Interviewer: The target is a DnaA N-terminal domain-containing protein from Bacteriovoracales.

Target sequence: MGYSTKQAEDRLKRSINHRLKEILNTERDNPVLKAQHSWSIVSEQLRFILGEEVHRQWFQKAKPLVLNNKILILQTHSTFAAQWINTHYQELVENLLKSQDRNLSCFFIAPKKTTRKSHFCSK

Starting nanobody: QVQLQESGGGLVQAGGSLRLSCAASGSTVSDSLVTWYRQAPGKQREWVATMYEDGSTNYASSVEGRFTLSRDNAKNTVYLQMNSLKPEDTAVYYCNLYWDGAEYWGQGTQVTVSS

A model of the two together, with the target as the first chain:
């Protein structure tokens, strides 16, 4: 179920510190590790903001692929889920990313057919 | 034109089972994202389950293990098998289809679970 706010905050802080140590000790500019670290923070924020069920519906299966040129590429297993997320949640995810670095943006893709459409016109 | 028809609702005793159907015309369910939502009187609509175009599924925590999605591509229909029904499952159930960049809704089917 859910955790207390203090427990969730403490777990997030420990996760961030552990990931920072791994970056310093292994790969400092690895775009895959950067994506994993950035997404781990945003995904927990989304769970807190949207609640467990909306997070389960749309974000639980998303995988961070790469953070390159300030763009976080996230993969879902579904082309239509990626389109839905890009249409309805893109602004929220980007706002959370910008709290890490104001120049960050994101895009959700699916592996079965690469759909590179940018959909920021629908709300 | 895409149209959805839900069916299979009704009155059932707690512990019983129902199978809801969402039959689509004008679209292909195997090339769609099909979601069931439900809404009880006085409550917000809630997500129940989603079937993705590749046939994989995802369920709300309140129904996981009791509800199962399936689909019949020849009949262009998605099914929601609802087992071990509880009075808390009482709601109007809506089928939602996301196809070709657009969202479509059925009219809903009433499920009532008596204790």
């Amino acid at each position: 179920m859910g955790y207390s706010t203090k427990q969730a905050e403490d777990r997030l802080k420990r996760s961030i510190n552990h990931r920072l140590k791994e970056i310093l000790n292994t790969e400092r500019d690895n775009p895959v590790l950067k994506a994993q670290h950035s997404w781990s923070i945003v995904s927990e924020q989304l769970r807190f903001i949207l609640g467990e069920e909306v997070h389960r519906q749309w974000f639980q299966k998303a995988k961070p692929l790469v953070l390159n040129n300030k763009i976080l590429i996230l993969q879902t297993h579904s082309t239509f889920a990626a389109q839905w997320i890009n249409t309805h949640y893109q602004e929220l995810v980007e706002n959370l990313l910008k709290s890490q670095d104001r120049n960050l943006s994101c895009f959700f893709i699916a592996p079965k057919k690469t759909t590179r459409k940018s959909h920021f016109c629908s709300k | 034109q895409v149209q959805l028809q839900e069916s299979g609702g009704g009155l059932v005793q707690a512990g019983g089972s129902l199978r809801l159907s969402c039959a689509a015309s004008g679209s292909t369910v195997s090339d769609s994202l099909v979601t069931w939502y439900r809404q009880a009187p006085g409550k917000q609509r809630e997500w129940v389950a989603t079937m993705y175009e590749d046939g994989s599924t995802n369920y709300a925590s309140s129904v996981e293990g009791r509800f199962t999605l399936s689909r019949d591509n020849a009949k262009n229909t998605v099914y929601l098998q609802m087992n071990s029904l509880k009075p808390e499952d009482t709601a109007v159930y809506y089928c939602n289809l996301y196809w070709d960049g657009a969202e479509y809704w059925g009219q809903g089917t009433q499920v009532t679970v008596s204790s």

Designer: Every structure and outcome here is computed by comparing predicted complexes, and none is measured.

Interviewer: Numbering each chain sequentially, the first round makes two swaps in the binder, L33G in CDR1 and E53D in CDR2. What happens?

Designer: They give a predicted gain and become part of the parent sequence, on which further swaps are made. Binder L33 lies against target W58, F80 and A81, whereas glycine only grazes F80. The shorter D53 keeps glutamate's hydrogen bonds to target S78 and the backbone of T79 and F80. Binder Y52 trades contact with target S78 for F80, and binder T50 replaces Y37 in bonding to target Q57. Smaller side chains may let CDR2 settle around F80, but neither swap can be credited alone.

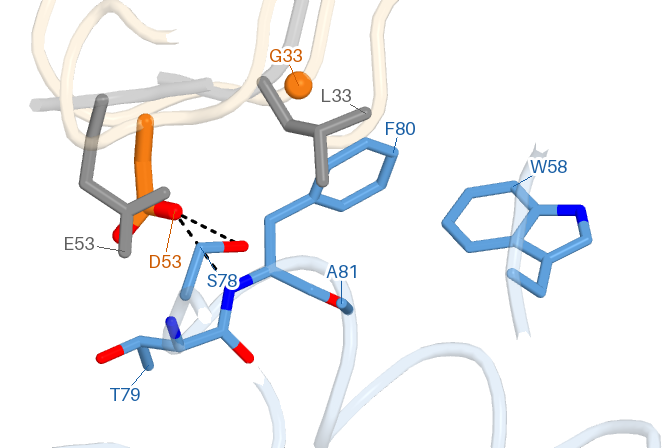
Binder swaps L33G and E53D beside target W58, S78, T79, F80 and A81, with old side chains gray, new ones orange and target residues blue. Here and below, any dashes link polar atoms that lie close in one sampled model; the text counts only contacts that most of the models share.

Interviewer: What about E103I, in the binder's CDR3?

Designer: That is a large predicted loss, so E103 stays. The glutamate rests against target W84, and with isoleucine the binder has no reliable placement. A hydrophobic side chain might seem a natural partner for tryptophan, but glutamate's reach or charge may matter more.

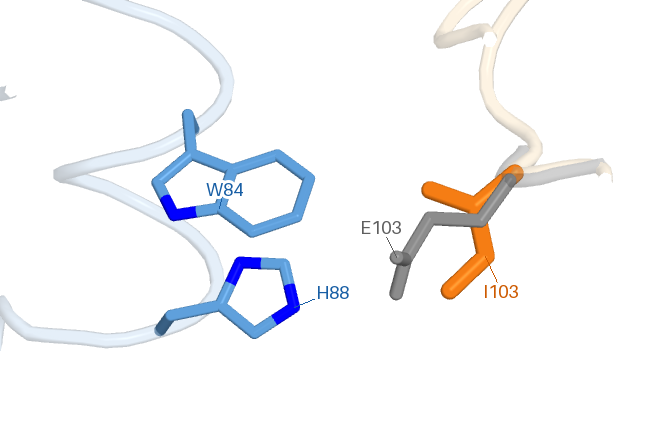
Binder E103I, overlaid on the parent's pose, near target W84 and H88.

Interviewer: How does the binder fare with D53T?

Designer: It is predicted to bind far more weakly, and the swap is dropped. No dependable complex emerges. Aspartate's carboxylate is well suited to accepting hydrogen bonds, and neutral, branched threonine probably cannot reproduce those with target S78, T79 and F80.

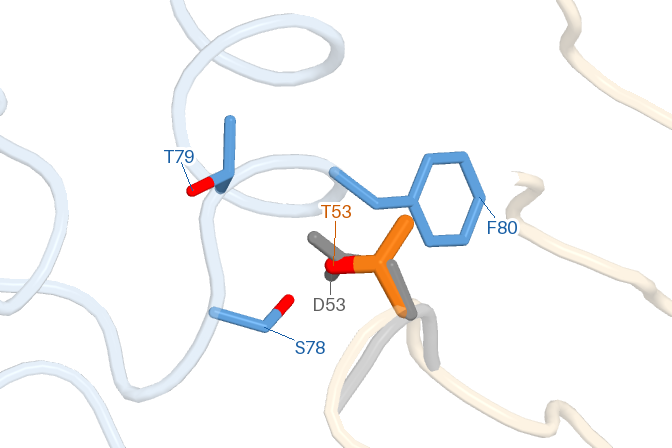
Binder D53T, overlaid on the parent's pose, beside target S78, T79 and F80.

Interviewer: And N96K, in CDR3?

Designer: A large predicted loss follows, so the binder keeps N96. The asparagine has no consistent target contact, while lysine reaches target W84, and binder N58 adds a hydrogen bond to target R56. These added contacts do not explain the loss.

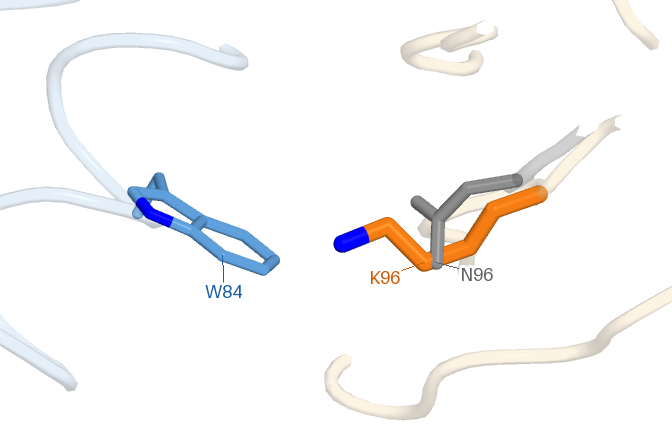
Binder N96K next to target W84.

Interviewer: The next round pairs D53N with Y98W in CDR3. What is the result?

Designer: Predicted binding is much weaker, and neither is kept. In the parent sequence, binder Y98 lies against target F80, Q83 and W84, but this variant cannot be placed with confidence. The cause could be the lost charge at 53, the larger ring at 98, or both.

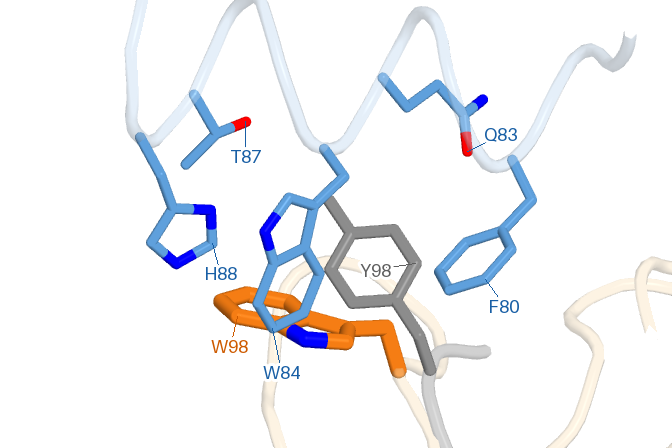
Binder Y98W, overlaid on the parent's pose, near target F80, Q83 and W84.

Interviewer: What does D54N do in CDR2?

Designer: It brings a predicted gain and joins the parent sequence. Binder D54 simply touches target S78, whereas asparagine forms a hydrogen bond to the backbone of target H77. An amide can donate a hydrogen bond where a carboxylate cannot, which may be why it suits this target loop.

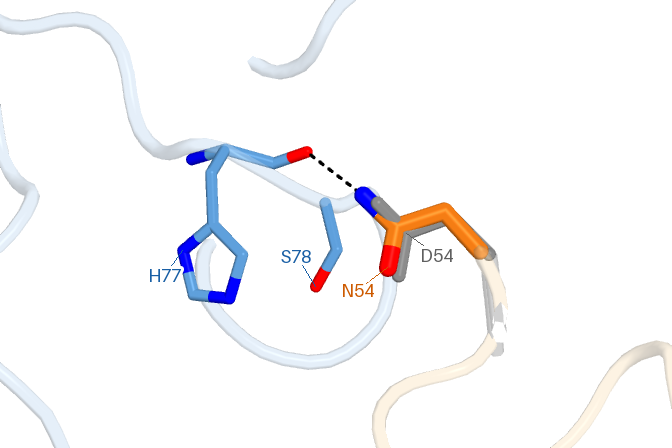
Binder D54N beside target H77 and S78.

Interviewer: And G101Y, in CDR3?

Designer: Predicted binding is essentially unchanged, so glycine remains. Binder G101 makes no stable contact, and tyrosine reaches target Q83. That extra contact apparently adds little.

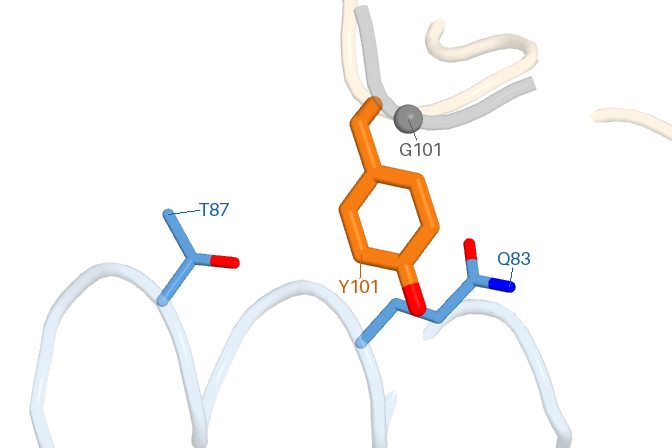
Binder G101Y near target Q83 and T87.

Interviewer: What comes of Y98K?

Designer: The prediction comes out about level, and the parent sequence keeps tyrosine. The binder shifts, with lysine lying against target W58, F80 and W84 and leaving Q83. Binder W47 gains a backbone hydrogen bond to target E53, and binder N54 touches target S78. Against that, binder E46 comes near the like charge of target E53, and binder T50, Y52 and D53 lose interactions with target Q57, F80 and T79, respectively. These changes may cancel out.

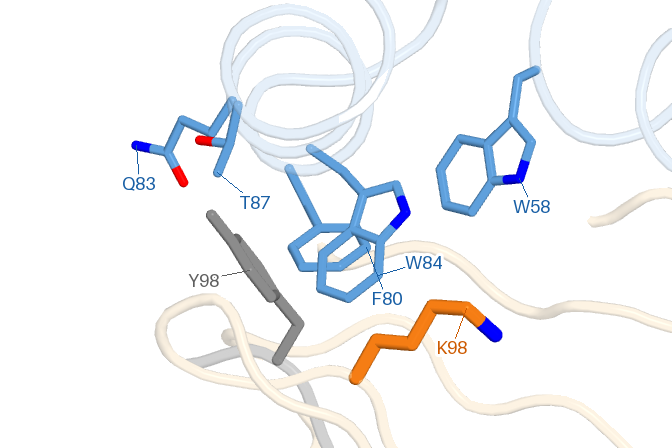
Binder Y98K among target W58, F80, Q83 and W84.

Interviewer: Suppose Y59R in CDR2 comes together with Y98I?

Designer: The pair is a large predicted loss and is set aside. Binder R59 keeps the backbone hydrogen bond to target R56, and binder I98 still meets target F80, Q83 and W84, though binder Y52 loses F80. Placing two arginines close together might be costly, as might losing the ring at 98, but the effects cannot be separated.

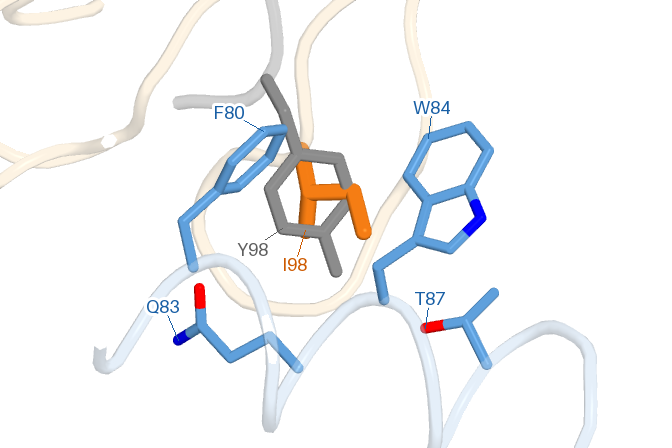
Binder Y98I beside target F80, Q83 and W84.

Interviewer: How about D53L?

Designer: That variant is predicted to bind much more weakly, so aspartate stays. Its position on the target is uncertain. Leucine's side chain cannot form hydrogen bonds, so it presumably forfeits those to target S78 and the adjoining backbone.

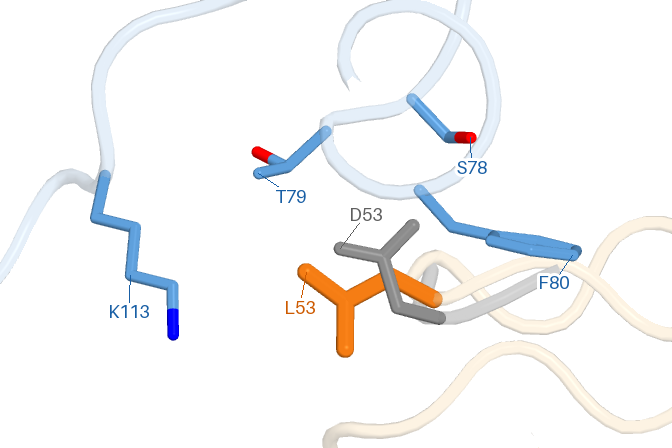
Binder D53L, overlaid on the parent's pose, near target S78, T79 and F80.

Interviewer: What happens with G33D and Y98G together?

Designer: They produce a large predicted loss, and neither carries forward. No convincing pose remains. Glycine at binder position 98 removes the side chain that covers target F80, Q83 and W84, while aspartate at 33 would put a charge near the hydrophobic F80. Either could be responsible.

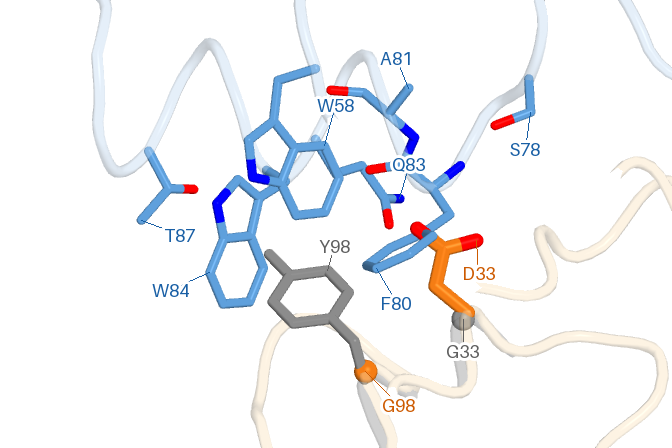
Binder G33D and Y98G, overlaid on the parent's pose, near target W58, F80, Q83 and W84.

Interviewer: And Y98Q alone?

Designer: Predicted binding falls sharply, so tyrosine is retained. Glutamine still touches target F80 and W84 but loses Q83. Its small polar amide probably covers those rings less well than tyrosine's ring or lysine's long hydrocarbon stem.

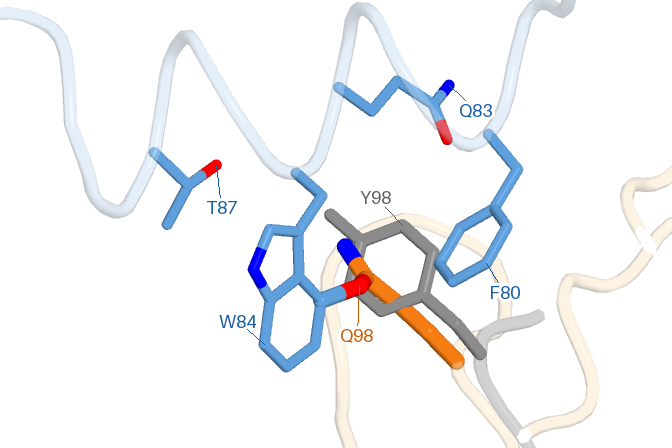
Binder Y98Q beside target F80, Q83 and W84.

Interviewer: This round combines D53P and S56G, both in CDR2. How does it go?

Designer: It is a large predicted loss, and both are discarded. The complex is no longer well defined. Proline lacks the carboxylate that binder D53 presents to target S78, T79 and F80. Binder S56 only brushes target H77, but glycine could loosen the loop, so it may share the blame.

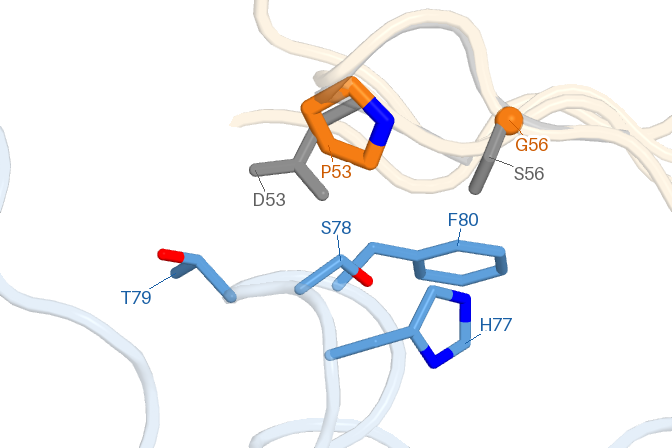
Binder D53P and S56G, overlaid on the parent's pose, beside target H77, S78, T79 and F80.

Interviewer: What about D53W?

Designer: The binder is predicted to hold on far more weakly, and the parent sequence stands. There is no trustworthy pose to inspect, but tryptophan is probably too bulky for this spot and unable to replace aspartate's hydrogen bonds.

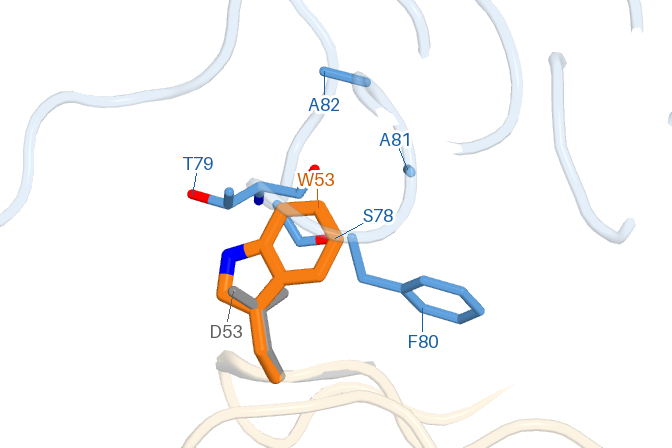
Binder D53W, overlaid on the parent's pose, near target S78 through A82.

Interviewer: And Y98F?

Designer: That gives a predicted loss, milder than with glutamine, and is not adopted. Phenylalanine meets target F80, Q83 and W84 just as tyrosine does. The hydroxyl seems to help, though the contacts do not show how.

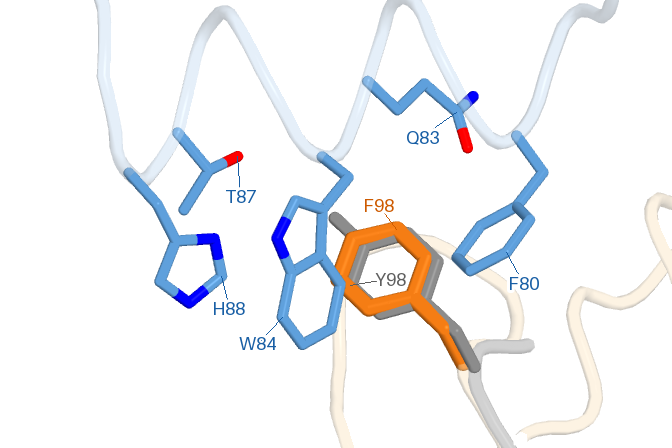
Binder Y98F beside target F80, Q83 and W84.

Interviewer: What does Y52P do in CDR2?

Designer: It causes a large predicted loss, so binder Y52 stays. This tyrosine hydrogen-bonds to the backbone of target Q57 and nestles among target W58, H77, S78, F80 and A81. With proline, the binder finds no clear seat, probably because that space goes unfilled or the loop is distorted.

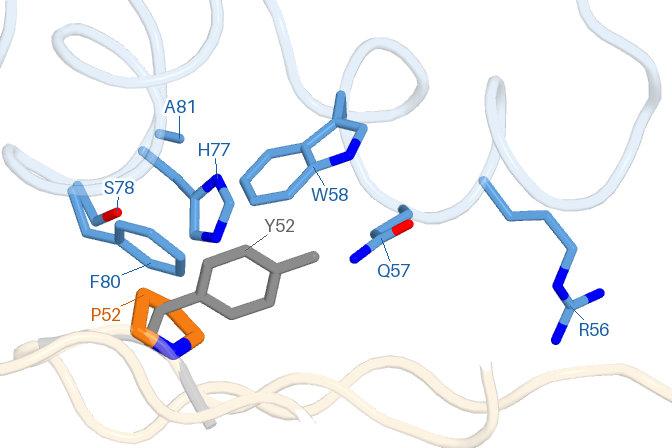
Binder Y52P, overlaid on the parent's pose, among target Q57, W58, H77, S78, F80 and A81.

Interviewer: How does G33P turn out in CDR1?

Designer: Much weaker binding is predicted, and glycine is kept. Binder G33 only skims target F80, yet the proline variant has no reliable pose. Proline's ring may impose a backbone shape that this position cannot accommodate.

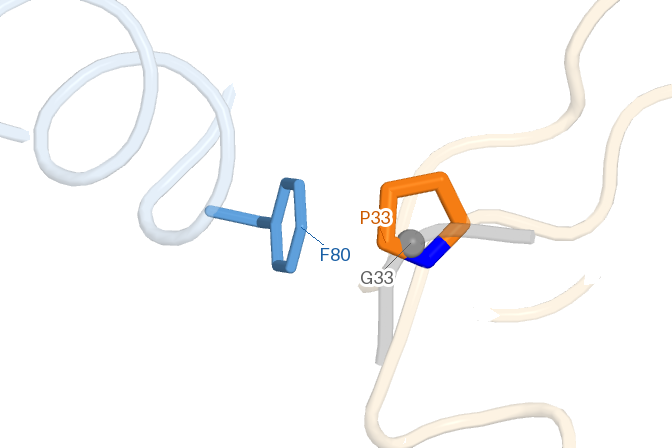
Binder G33P near target F80.

Interviewer: And N58S, in CDR2?

Designer: This variant is predicted to bind more tightly and becomes the parent sequence. Binder N58 hydrogen-bonds to the backbone of target R56, while serine makes only glancing contact with target R56 and K61. Those contacts do not account for the gain, though a smaller side chain might ease the fit.

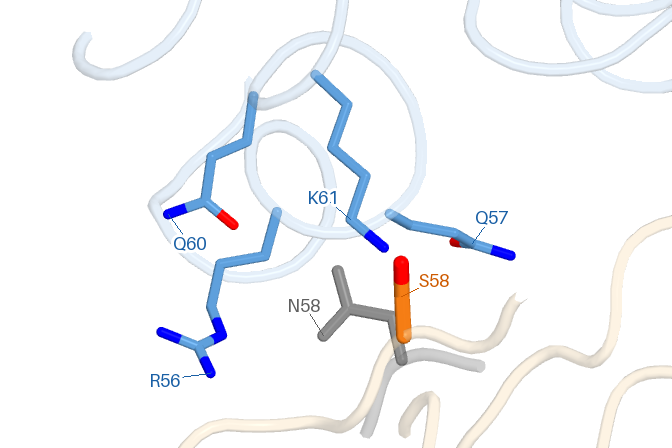
Binder N58S near target R56, Q57, Q60 and K61.

Interviewer: With S58 in place, what does Y98F do?

Designer: It is again a predicted loss, so tyrosine stays. Binder Y98 now touches target F80 and W84. Phenylalanine keeps both and adds target Q83, while binder Y52 loses contact with target S78. The repeat supports a role for the hydroxyl without revealing what it is.

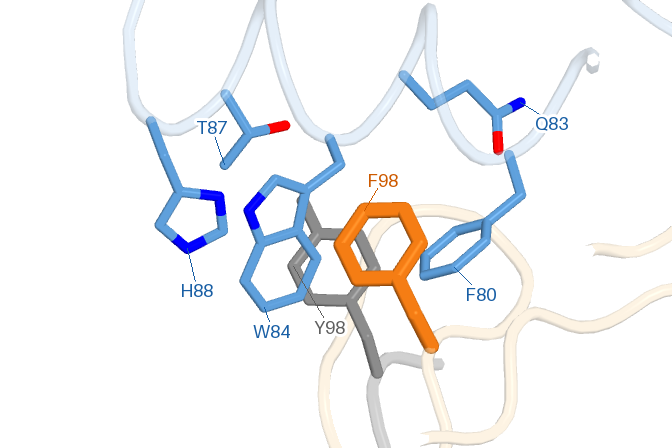
Binder Y98F near target F80, Q83, W84, T87 and H88.

Interviewer: Which design comes out best overall?

Designer: The one carrying L33G, E53D, D54N and N58S. It is predicted to bind far more tightly than the starting nanobody, with a confidently modelled interface.

Its sequence: QVQLQESGGGLVQAGGSLRLSCAASGSTVSDSGVTWYRQAPGKQREWVATMYDNGSTSYASSVEGRFTLSRDNAKNTVYLQMNSLKPEDTAVYYCNLYWDGAEYWGQGTQVTVSS

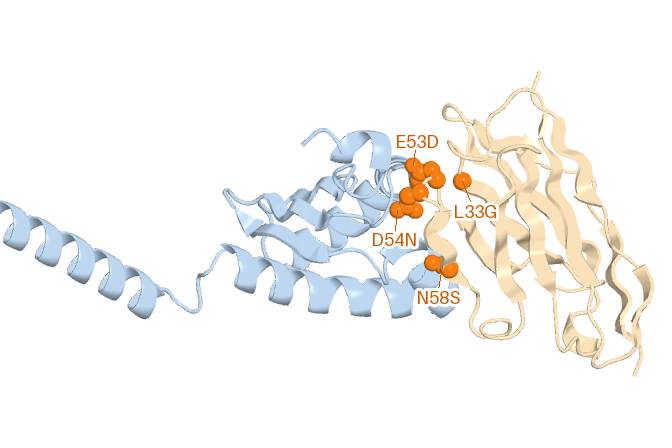
The whole final complex, with the target pale blue, the binder pale orange and side chains that differ from the start as orange spheres.

Interviewer: So what does this target want from a binder?

Designer: The predictions favor a CDR2 fitted to target H77 through A81. That means a tyrosine at binder position 52 to fill the space beside target W58 and F80, an aspartate at 53 to bond with target S78 and the nearby backbone, and an asparagine at 54 for the backbone of target H77. In CDR3, they favor Y98 against target F80 and W84, with binder E103 also on W84. Lysine is the only tested replacement at 98 that holds level, and it shifts the pose.

Small residues are favored at binder position 58 and perhaps 33, where glycine's contribution is never isolated. Binder W47, T50, Y59, S61 and E64 engage the target helix bearing E53, R56 and Q57, including a salt bridge from E64 to R56, although none is tested by itself.

The predictions argue against threonine or large hydrophobic residues at binder position 53, proline at 33 or 52, lysine at 96, glutamine or phenylalanine at 98, and isoleucine at 103. An added contact alone is no reason to expect tighter binding.